Researcher: The target is a PIN domain-containing protein from Chloroflexota: MSRVVIDTSVWIRYLIRPSAAIRTLVEDLWLGDSIQVVSAPELQTELQDVLARPNIQRFITRAAGKVLLETLLLKATFLPALGDIPAFTRDPKDDKFIACALAGSACYIITTDADLLVLGTVNRVQIVTPEGFLTAFAAAQSTTQG

The starting design is an 88-residue minibinder: MSEEEKEKFYEFYLKQFEIATKLQIHSGAHKLKKSNLPDKEKVGKQIKKMFNRLLKEQKKLFDKDPEEAGDRFADLFFEELEEIFKKN

Here is the predicted structure of the unmutated complex.
Amino acid sequence: MSRVVIDTSVWIRYLIRPSAAIRTLVEDLWLGDSIQVVSAPELQTELQDVLARPNIQRFITRAAGKVLLETLLLKATFLPALGDIPAFTRDPKDDKFIACALAGSACYIITTDADLLVLGTVNRVQIVTPEGFLTAFAAAQSTTQG
Amino acid sequence: MSEEEKEKFYEFYLKQFEIATKLQIHSGAHKLKKSNLPDKEKVGKQIKKMFNRLLKEQKKLFDKDPEEAGDRFADLFFEELEEIFKKN
């Protein structure tokens, strides 16, 4: 079963207005147990902080944000706190996603953030869009059968 | 909040409510799947019956306190889910 890290941008888009790819990723693959989402306290705290912003709460109710955070705690694979995060990238705010993926043995970081996407691959962790992940996931399923 | 503002907020509330309840239902199903309860089919039916009853009450929650209705529904769902698991 593929293990993935999903960044904050994708969760926020899911709660506001998900694309078809984000809906498939979250509702069919994650909620349907075809993938495992890996997270850590630092990622959860970032998501919680974003959901608390007044400009975000214009588009996401407190209840929907709370339910997502609780669903993650129940269903995602949570690592211990990452602690001191190495400098994997030139932007320190992105390092926690790489650290989480490495510590949780996730091969993908799924994001809509262009600043993350431009990194491509870091320490064998592939940084992809939701659409890019679905293509890779479909290809892996065909290879397994062949 | 005026009645006009309440009606517009209800439209937004319903869109968010649909997303939240989908997540809550899957959370309940996941918890049941991972449990060691002896009769999971019976417990699943209890969860479904509880959810359907809460759905019938969601408009009342909204009319009473529009800004807190979503939080109240979510709290009721998790509280009653815990009671179902505790009793089985």

Modeller: All the structures and outcomes here come from computation, not from experiment.

Researcher: Does Q16N+K22A give the binder better affinity than the starting design has?

Modeller: No, far poorer predicted affinity. In the binder's first helix, Gln16 hydrogen-bonds to the backbone of target Leu15, Phe59 and Thr61, while the shorter Asn16 keeps only the Thr61 bond. Binder Ala22 loses the lysine's salt bridge to target Glu27. Either loss could explain the drop.

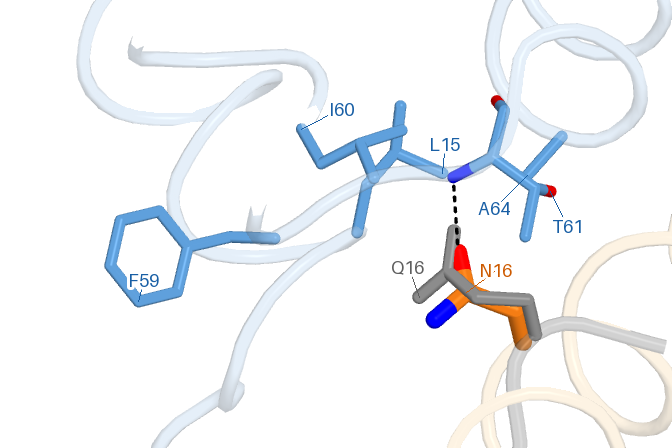
Q16N beside target Leu15, Phe59 and Thr61, with the old side chain gray, the new one orange and target residues blue. The close-ups each come from a single predicted structure, whose polar contacts are dashed; some don't hold up in repeat predictions, and the text doesn't count them.

Researcher: Is binding preserved in the A20M+D71W mutant?

Modeller: Yes, essentially preserved in the prediction, so the starting design remains the running best. Binder Met20 adds target Ala63 to its contacts. In the binder's third helix, Trp71 gives up the aspartate's salt bridge to target Arg62 and its hydrogen bond to Ala63. New nonpolar contact may offset those losses.

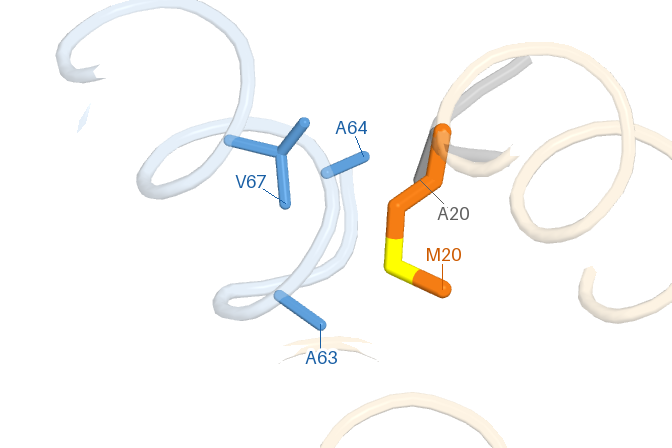
A20M with target Ala63, Ala64 and Val67.

Researcher: For H26F+E68F, which way does binding move?

Modeller: Neither way appreciably, as modelled. Binder Phe26 meets target Leu31 as the histidine does. Binder Phe68 lies against target Arg62 without the glutamate's salt bridge, suggesting that this bridge is dispensable.

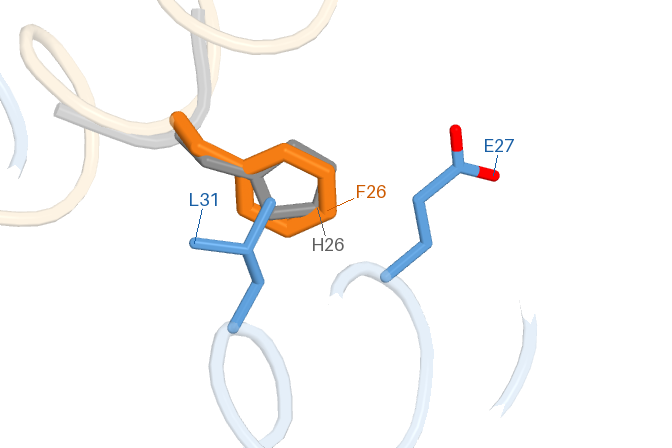
H26F near target Glu27 and Leu31.

Researcher: Rate K31T+A74S as positive, negative or null for affinity.

Modeller: Negative, by prediction. Binder positions 31 and 74 only graze the target before and after. However, binder Asp71 loses its hold on target Ala63, so the cost may be indirect.

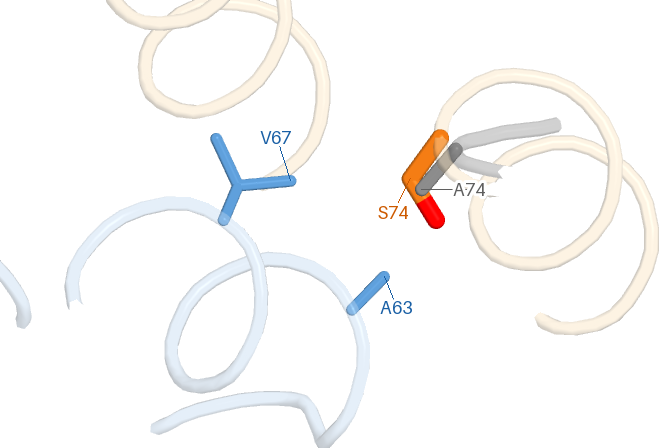
A74S beside target Ala63 and Val67.

Researcher: Does A20E+L23I give better affinity than the running best?

Modeller: No, poorer computed affinity. Binder Leu23 sits among target Tyr14, Leu31, Val67 and Leu68. Isoleucine, which branches nearer the backbone, reaches target Thr71 but loses the leucines. Binder Glu20 loses target Ala64 and brings charge to a nonpolar patch, so both shape and polarity may matter.

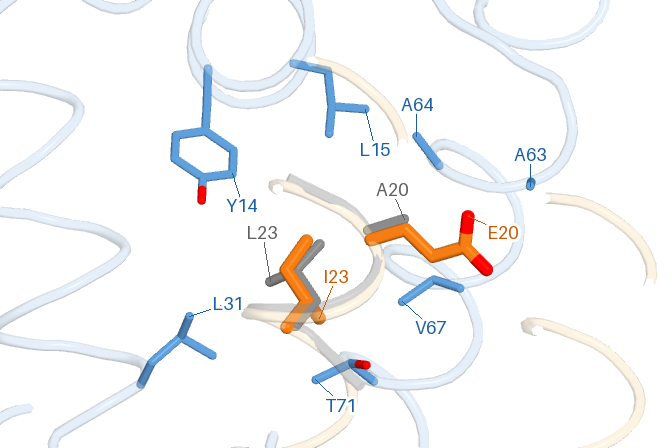
L23I+A20E among target Tyr14, Leu31, Ala64, Val67 and Thr71.

Researcher: Is binding preserved with I19Y+F78H?

Modeller: No, it's predicted to be greatly reduced. Binder Tyr19 keeps target Tyr14 and Leu15 and adds Pro18, while binder His78 loses the phenylalanine's contact with target Glu70. That loss or the tyrosine's bulk could be responsible.

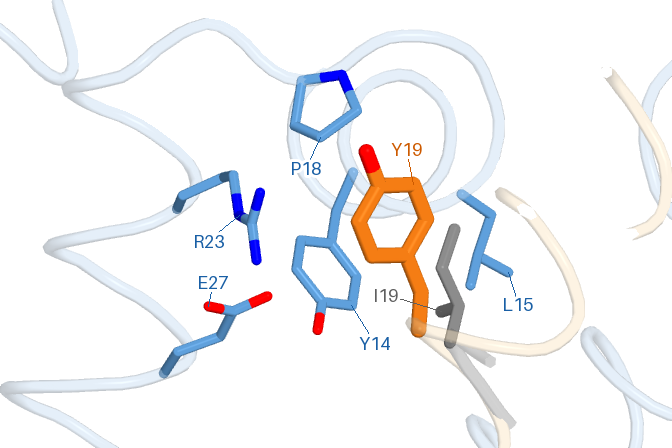
I19Y with target Tyr14, Leu15 and Pro18.

Researcher: In which direction does H30Y+E82D take binding?

Modeller: Upward: predicted binding improves, and this mutant becomes the running best. Binder Tyr30 rests against target Leu74 and Lys75, as the histidine does, and binder position 82 has no lasting contact either way. The larger ring may cover those side chains better, but the contacts don't settle it.

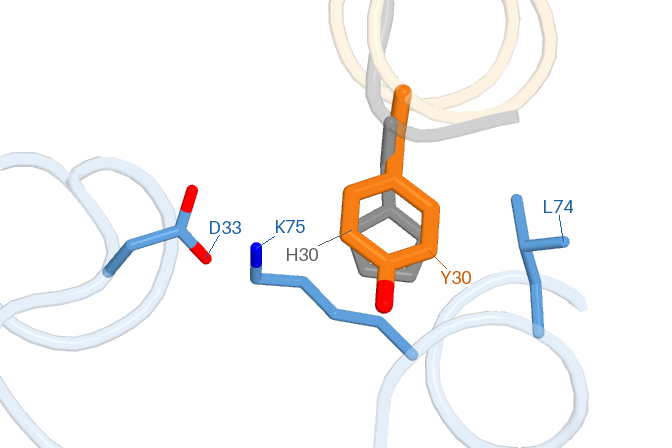
H30Y near target Asp33, Leu74 and Lys75.

Researcher: Is I19L+S27Y positive, negative or null for affinity?

Modeller: Positive, as computed, and both changes are carried forward. Binder Leu19 retains target Tyr14 and Leu15. Binder Tyr27 trades the serine's hydrogen bond to target Thr71 for broader contact across Glu70, Thr71 and Leu74, and binder Phe78 settles against target Val67 and Glu70. The wider coverage plausibly helps, though neither change is tested alone.

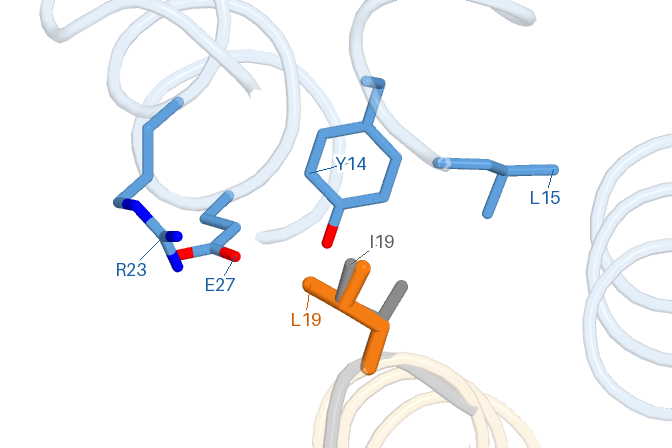
I19L beside target Tyr14 and Leu15.

Researcher: Does G70L+F78L improve on the affinity of this running best?

Modeller: No, the expected affinity is poorer. Binder Leu70 reaches target Thr61, but binder Leu78 loses target Val67. Binder Ala20 also parts from target Ala64 and Val67, and binder Leu23 from target Leu31, suggesting a shift in how the helices sit.

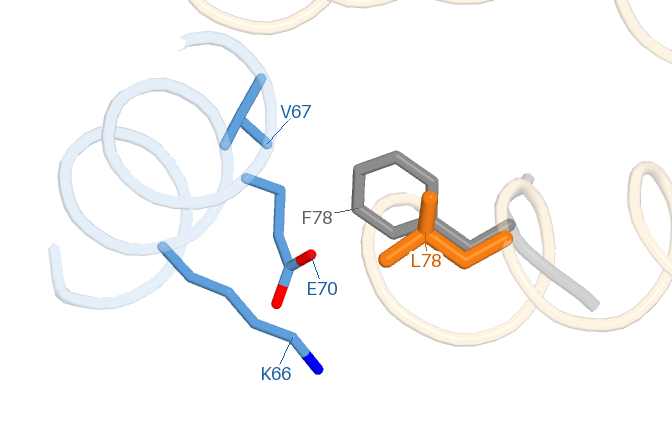
F78L with target Lys66, Val67 and Glu70.

Researcher: Does the K22Y+E68R mutant preserve binding?

Modeller: Yes, predicted binding is about level, and the running best stands. The salt bridges from these positions to target Glu27 and Arg62 disappear, and binder Arg68 finds no stable partner. Binder Tyr22 lies along target Glu27 and Leu31, which may compensate, as may removing a positive charge near target Arg23.

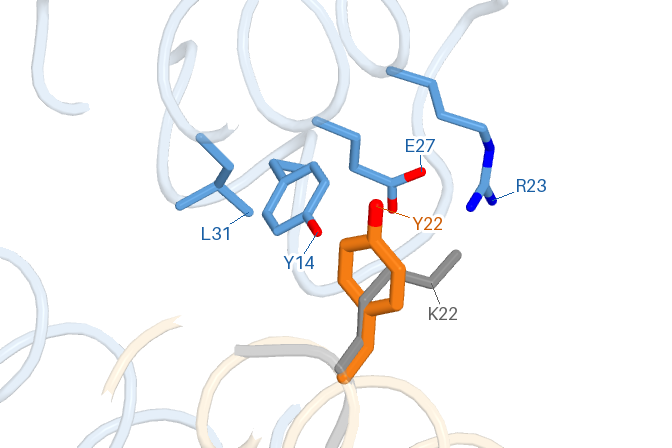
K22Y near target Arg23, Glu27 and Leu31.

Researcher: For L19Q+K22D, what is the direction of any effect on binding?

Modeller: Downward: modelled binding deteriorates sharply. Binder Gln19 keeps the leucine's neighbours and adds a hydrogen bond to the backbone of target Tyr14, but makes a hydrophobic contact polar. Binder Asp22 loses the bridge to target Glu27 and may be repelled by it.

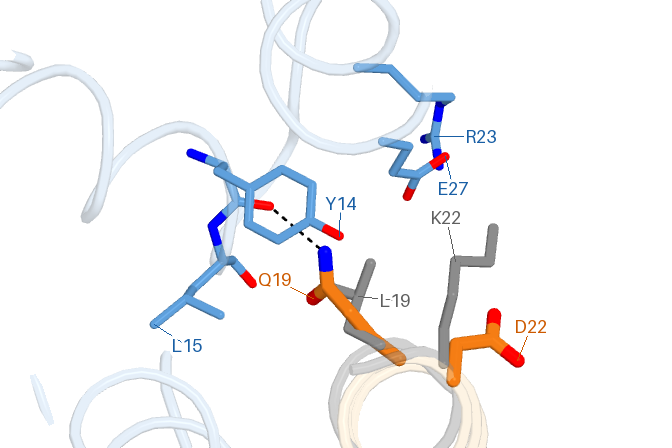
L19Q+K22D with target Tyr14, Leu15, Arg23 and Glu27.

Researcher: How does H26M+Y30R rate for affinity?

Modeller: Strongly negative in the prediction. Binder Met26 adds contact with target Lys75. Binder Arg30 gains a salt bridge to target Asp33, but puts a like charge beside that lysine in place of an aromatic ring, which may outweigh the gain.

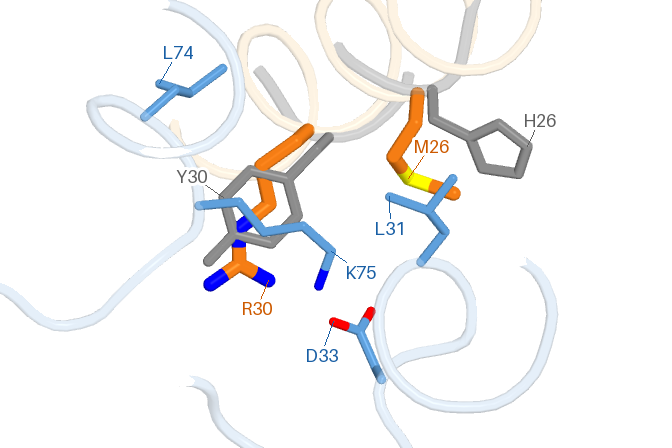
Y30R+H26M among target Leu31, Asp33, Leu74 and Lys75.

Researcher: Does L23E+F78I give better affinity than the running best?

Modeller: No, far poorer predicted affinity. The binder can't be placed reliably on the target, so its new contacts are unknown. A charge replacing binder Leu23 in a hydrophobic hollow is a likely cause, though the binder's Phe78 ring is gone too.

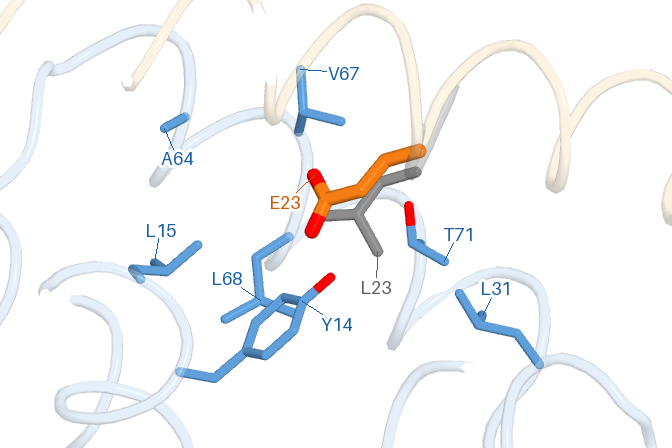
L23E laid onto the earlier design's pose, with target Tyr14, Leu31, Val67 and Leu68.

Researcher: Is binding preserved in E68D+D71A?

Modeller: No, computed binding is reduced. Binder Asp68 still pairs with target Arg62, but binder Ala71 loses both its own bridge to that arginine and the hydrogen bond to target Ala63. Unlike the earlier tryptophan, alanine offers little surface in exchange, which may explain the difference.

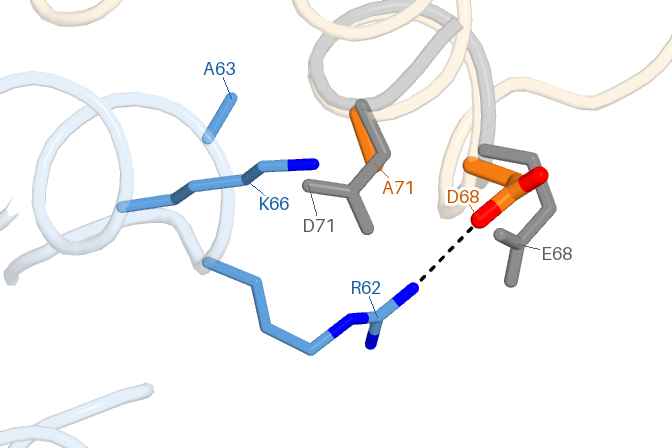
D71A+E68D beside target Arg62 and Ala63.

Researcher: Which way does binding go with A20D+D71E?

Modeller: Downward: it is expected to weaken. Binder Asp20 loses target Val67. Binder Glu71 keeps the bridge to target Arg62 but not the bond to Ala63, and binder Glu68 loses its bridge. Charge alone seems not to reproduce the aspartate's fit at 71, and an acid at 20 again accompanies a decline.

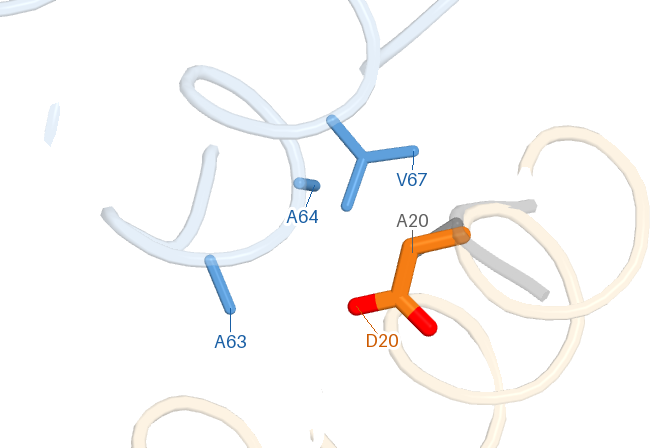
A20D with target Ala63, Ala64 and Val67.

Researcher: Rate F12Y+H26M for affinity: positive, negative or null?

Modeller: Very negative, as modelled. Binder Phe12 lies along target Arg58, Phe59, Ile60 and Thr61. Tyrosine gains a backbone hydrogen bond at Thr61 but loses Arg58 and Ile60, so its hydroxyl may displace the ring. Binder Met26 keeps target Leu31, yet both mutants carrying it fare badly, so it may share the blame.

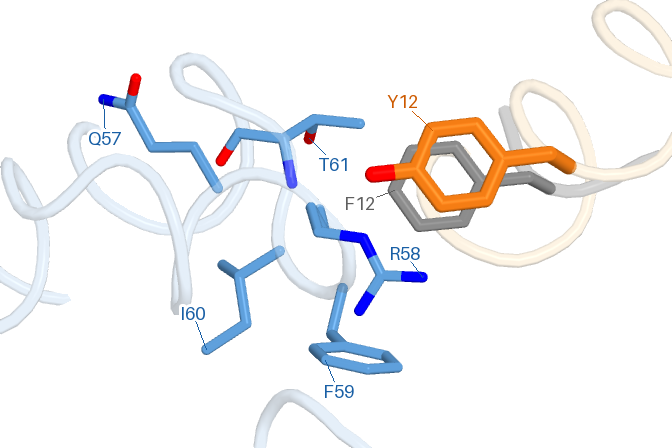
F12Y beside target Arg58, Phe59, Ile60 and Thr61.

Researcher: Does L23E+E67R bring better affinity?

Modeller: No, the predicted affinity is much poorer. Binder Glu23 keeps only target Val67, losing Tyr14, Leu31 and Leu68. Binder Arg67 gains a hydrogen bond to the backbone of target Gln57, apparently too little to repay the lost hydrophobic contact.

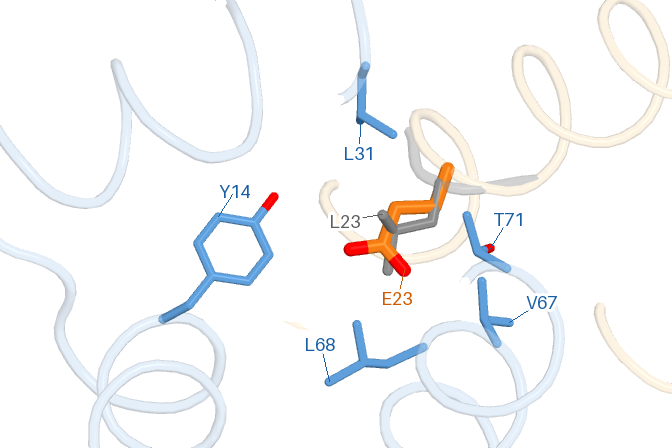
L23E among target Tyr14, Leu31, Val67 and Leu68.

Researcher: Does binding hold up in the Q16I+K22R mutant?

Modeller: No, it falls steeply in the prediction. Binder Arg22 preserves the bridge to target Glu27, while binder Ile16 stays against the target but cannot make the glutamine's side-chain hydrogen bonds. Together with the Q16N mutant, this suggests those bonds matter.

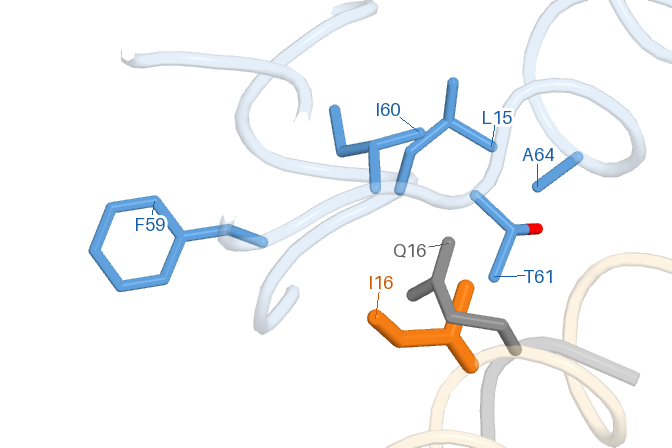
Q16I with target Leu15, Phe59, Ile60 and Thr61.

Researcher: For K33R+F78L, in which direction does binding shift, if any?

Modeller: Downward: computed binding deteriorates. Binder Arg33 keeps the salt bridge to target Asp33, whereas binder Leu78 loses target Val67 and Glu70. The missing ring is the likelier cause, since every mutant replacing Phe78 does worse.

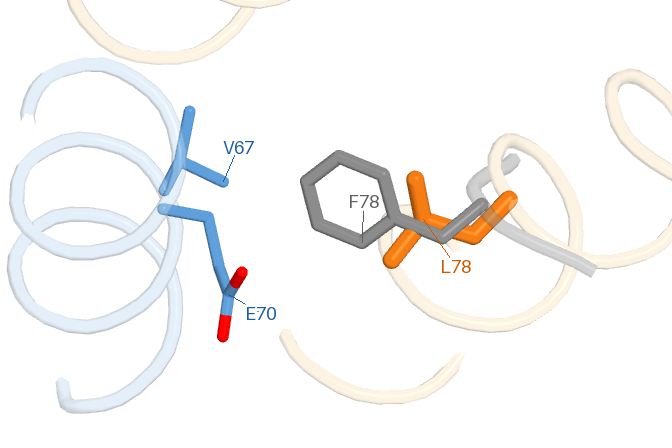
F78L near target Val67 and Glu70.

Researcher: Which design is best overall?

Modeller: The one carrying I19L+S27Y+H30Y+E82D, which is predicted to bind far better than the start and has a confidently modelled interface: MSEEEKEKFYEFYLKQFELATKLQIHYGAYKLKKSNLPDKEKVGKQIKKMFNRLLKEQKKLFDKDPEEAGDRFADLFFEELDEIFKKN

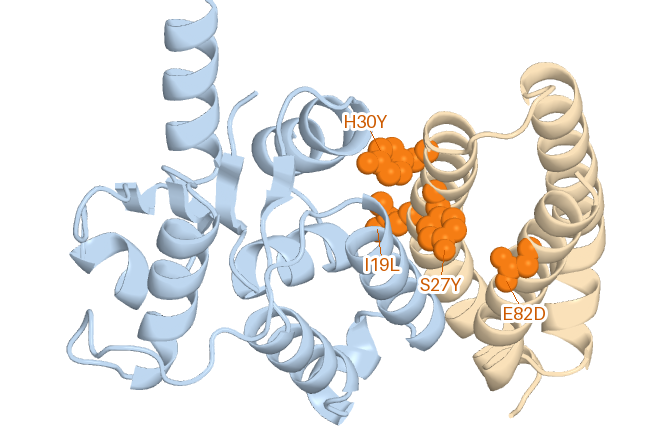
The whole final complex, target pale blue and binder pale orange, with side chains that differ from the start as orange spheres.

Researcher: What does this target want from a binder?

Modeller: The changes come in pairs, so single-position preferences are inferences. Along the binder's first helix, the predictions favor a nonpolar face: Phe12 against target residues 58 to 61, Leu19 against target Tyr14 and Leu15, an uncharged residue at 20, and Leu23 among target Tyr14, Leu31, Val67 and Leu68. They also favor binder Gln16, which has the reach to hydrogen-bond to the target's backbone, and tyrosines at binder 27 and 30 to cover the target helix from Glu70 to Lys75. Binder position 22 appears to accept lysine or tyrosine beside target Glu27.

On the third helix, they favor binder Asp71 at target Arg62 and Ala63, and binder Phe78 over target Val67 and Glu70, while the salt bridge from binder Glu68 looks optional. They disfavor acids at binder 20, 22 and 23, and replacements of Gln16 or Phe78. Mutants adding polarity at binder 12 or 19, or a positive charge at 30, also fare poorly, even when they gain a hydrogen bond or salt bridge.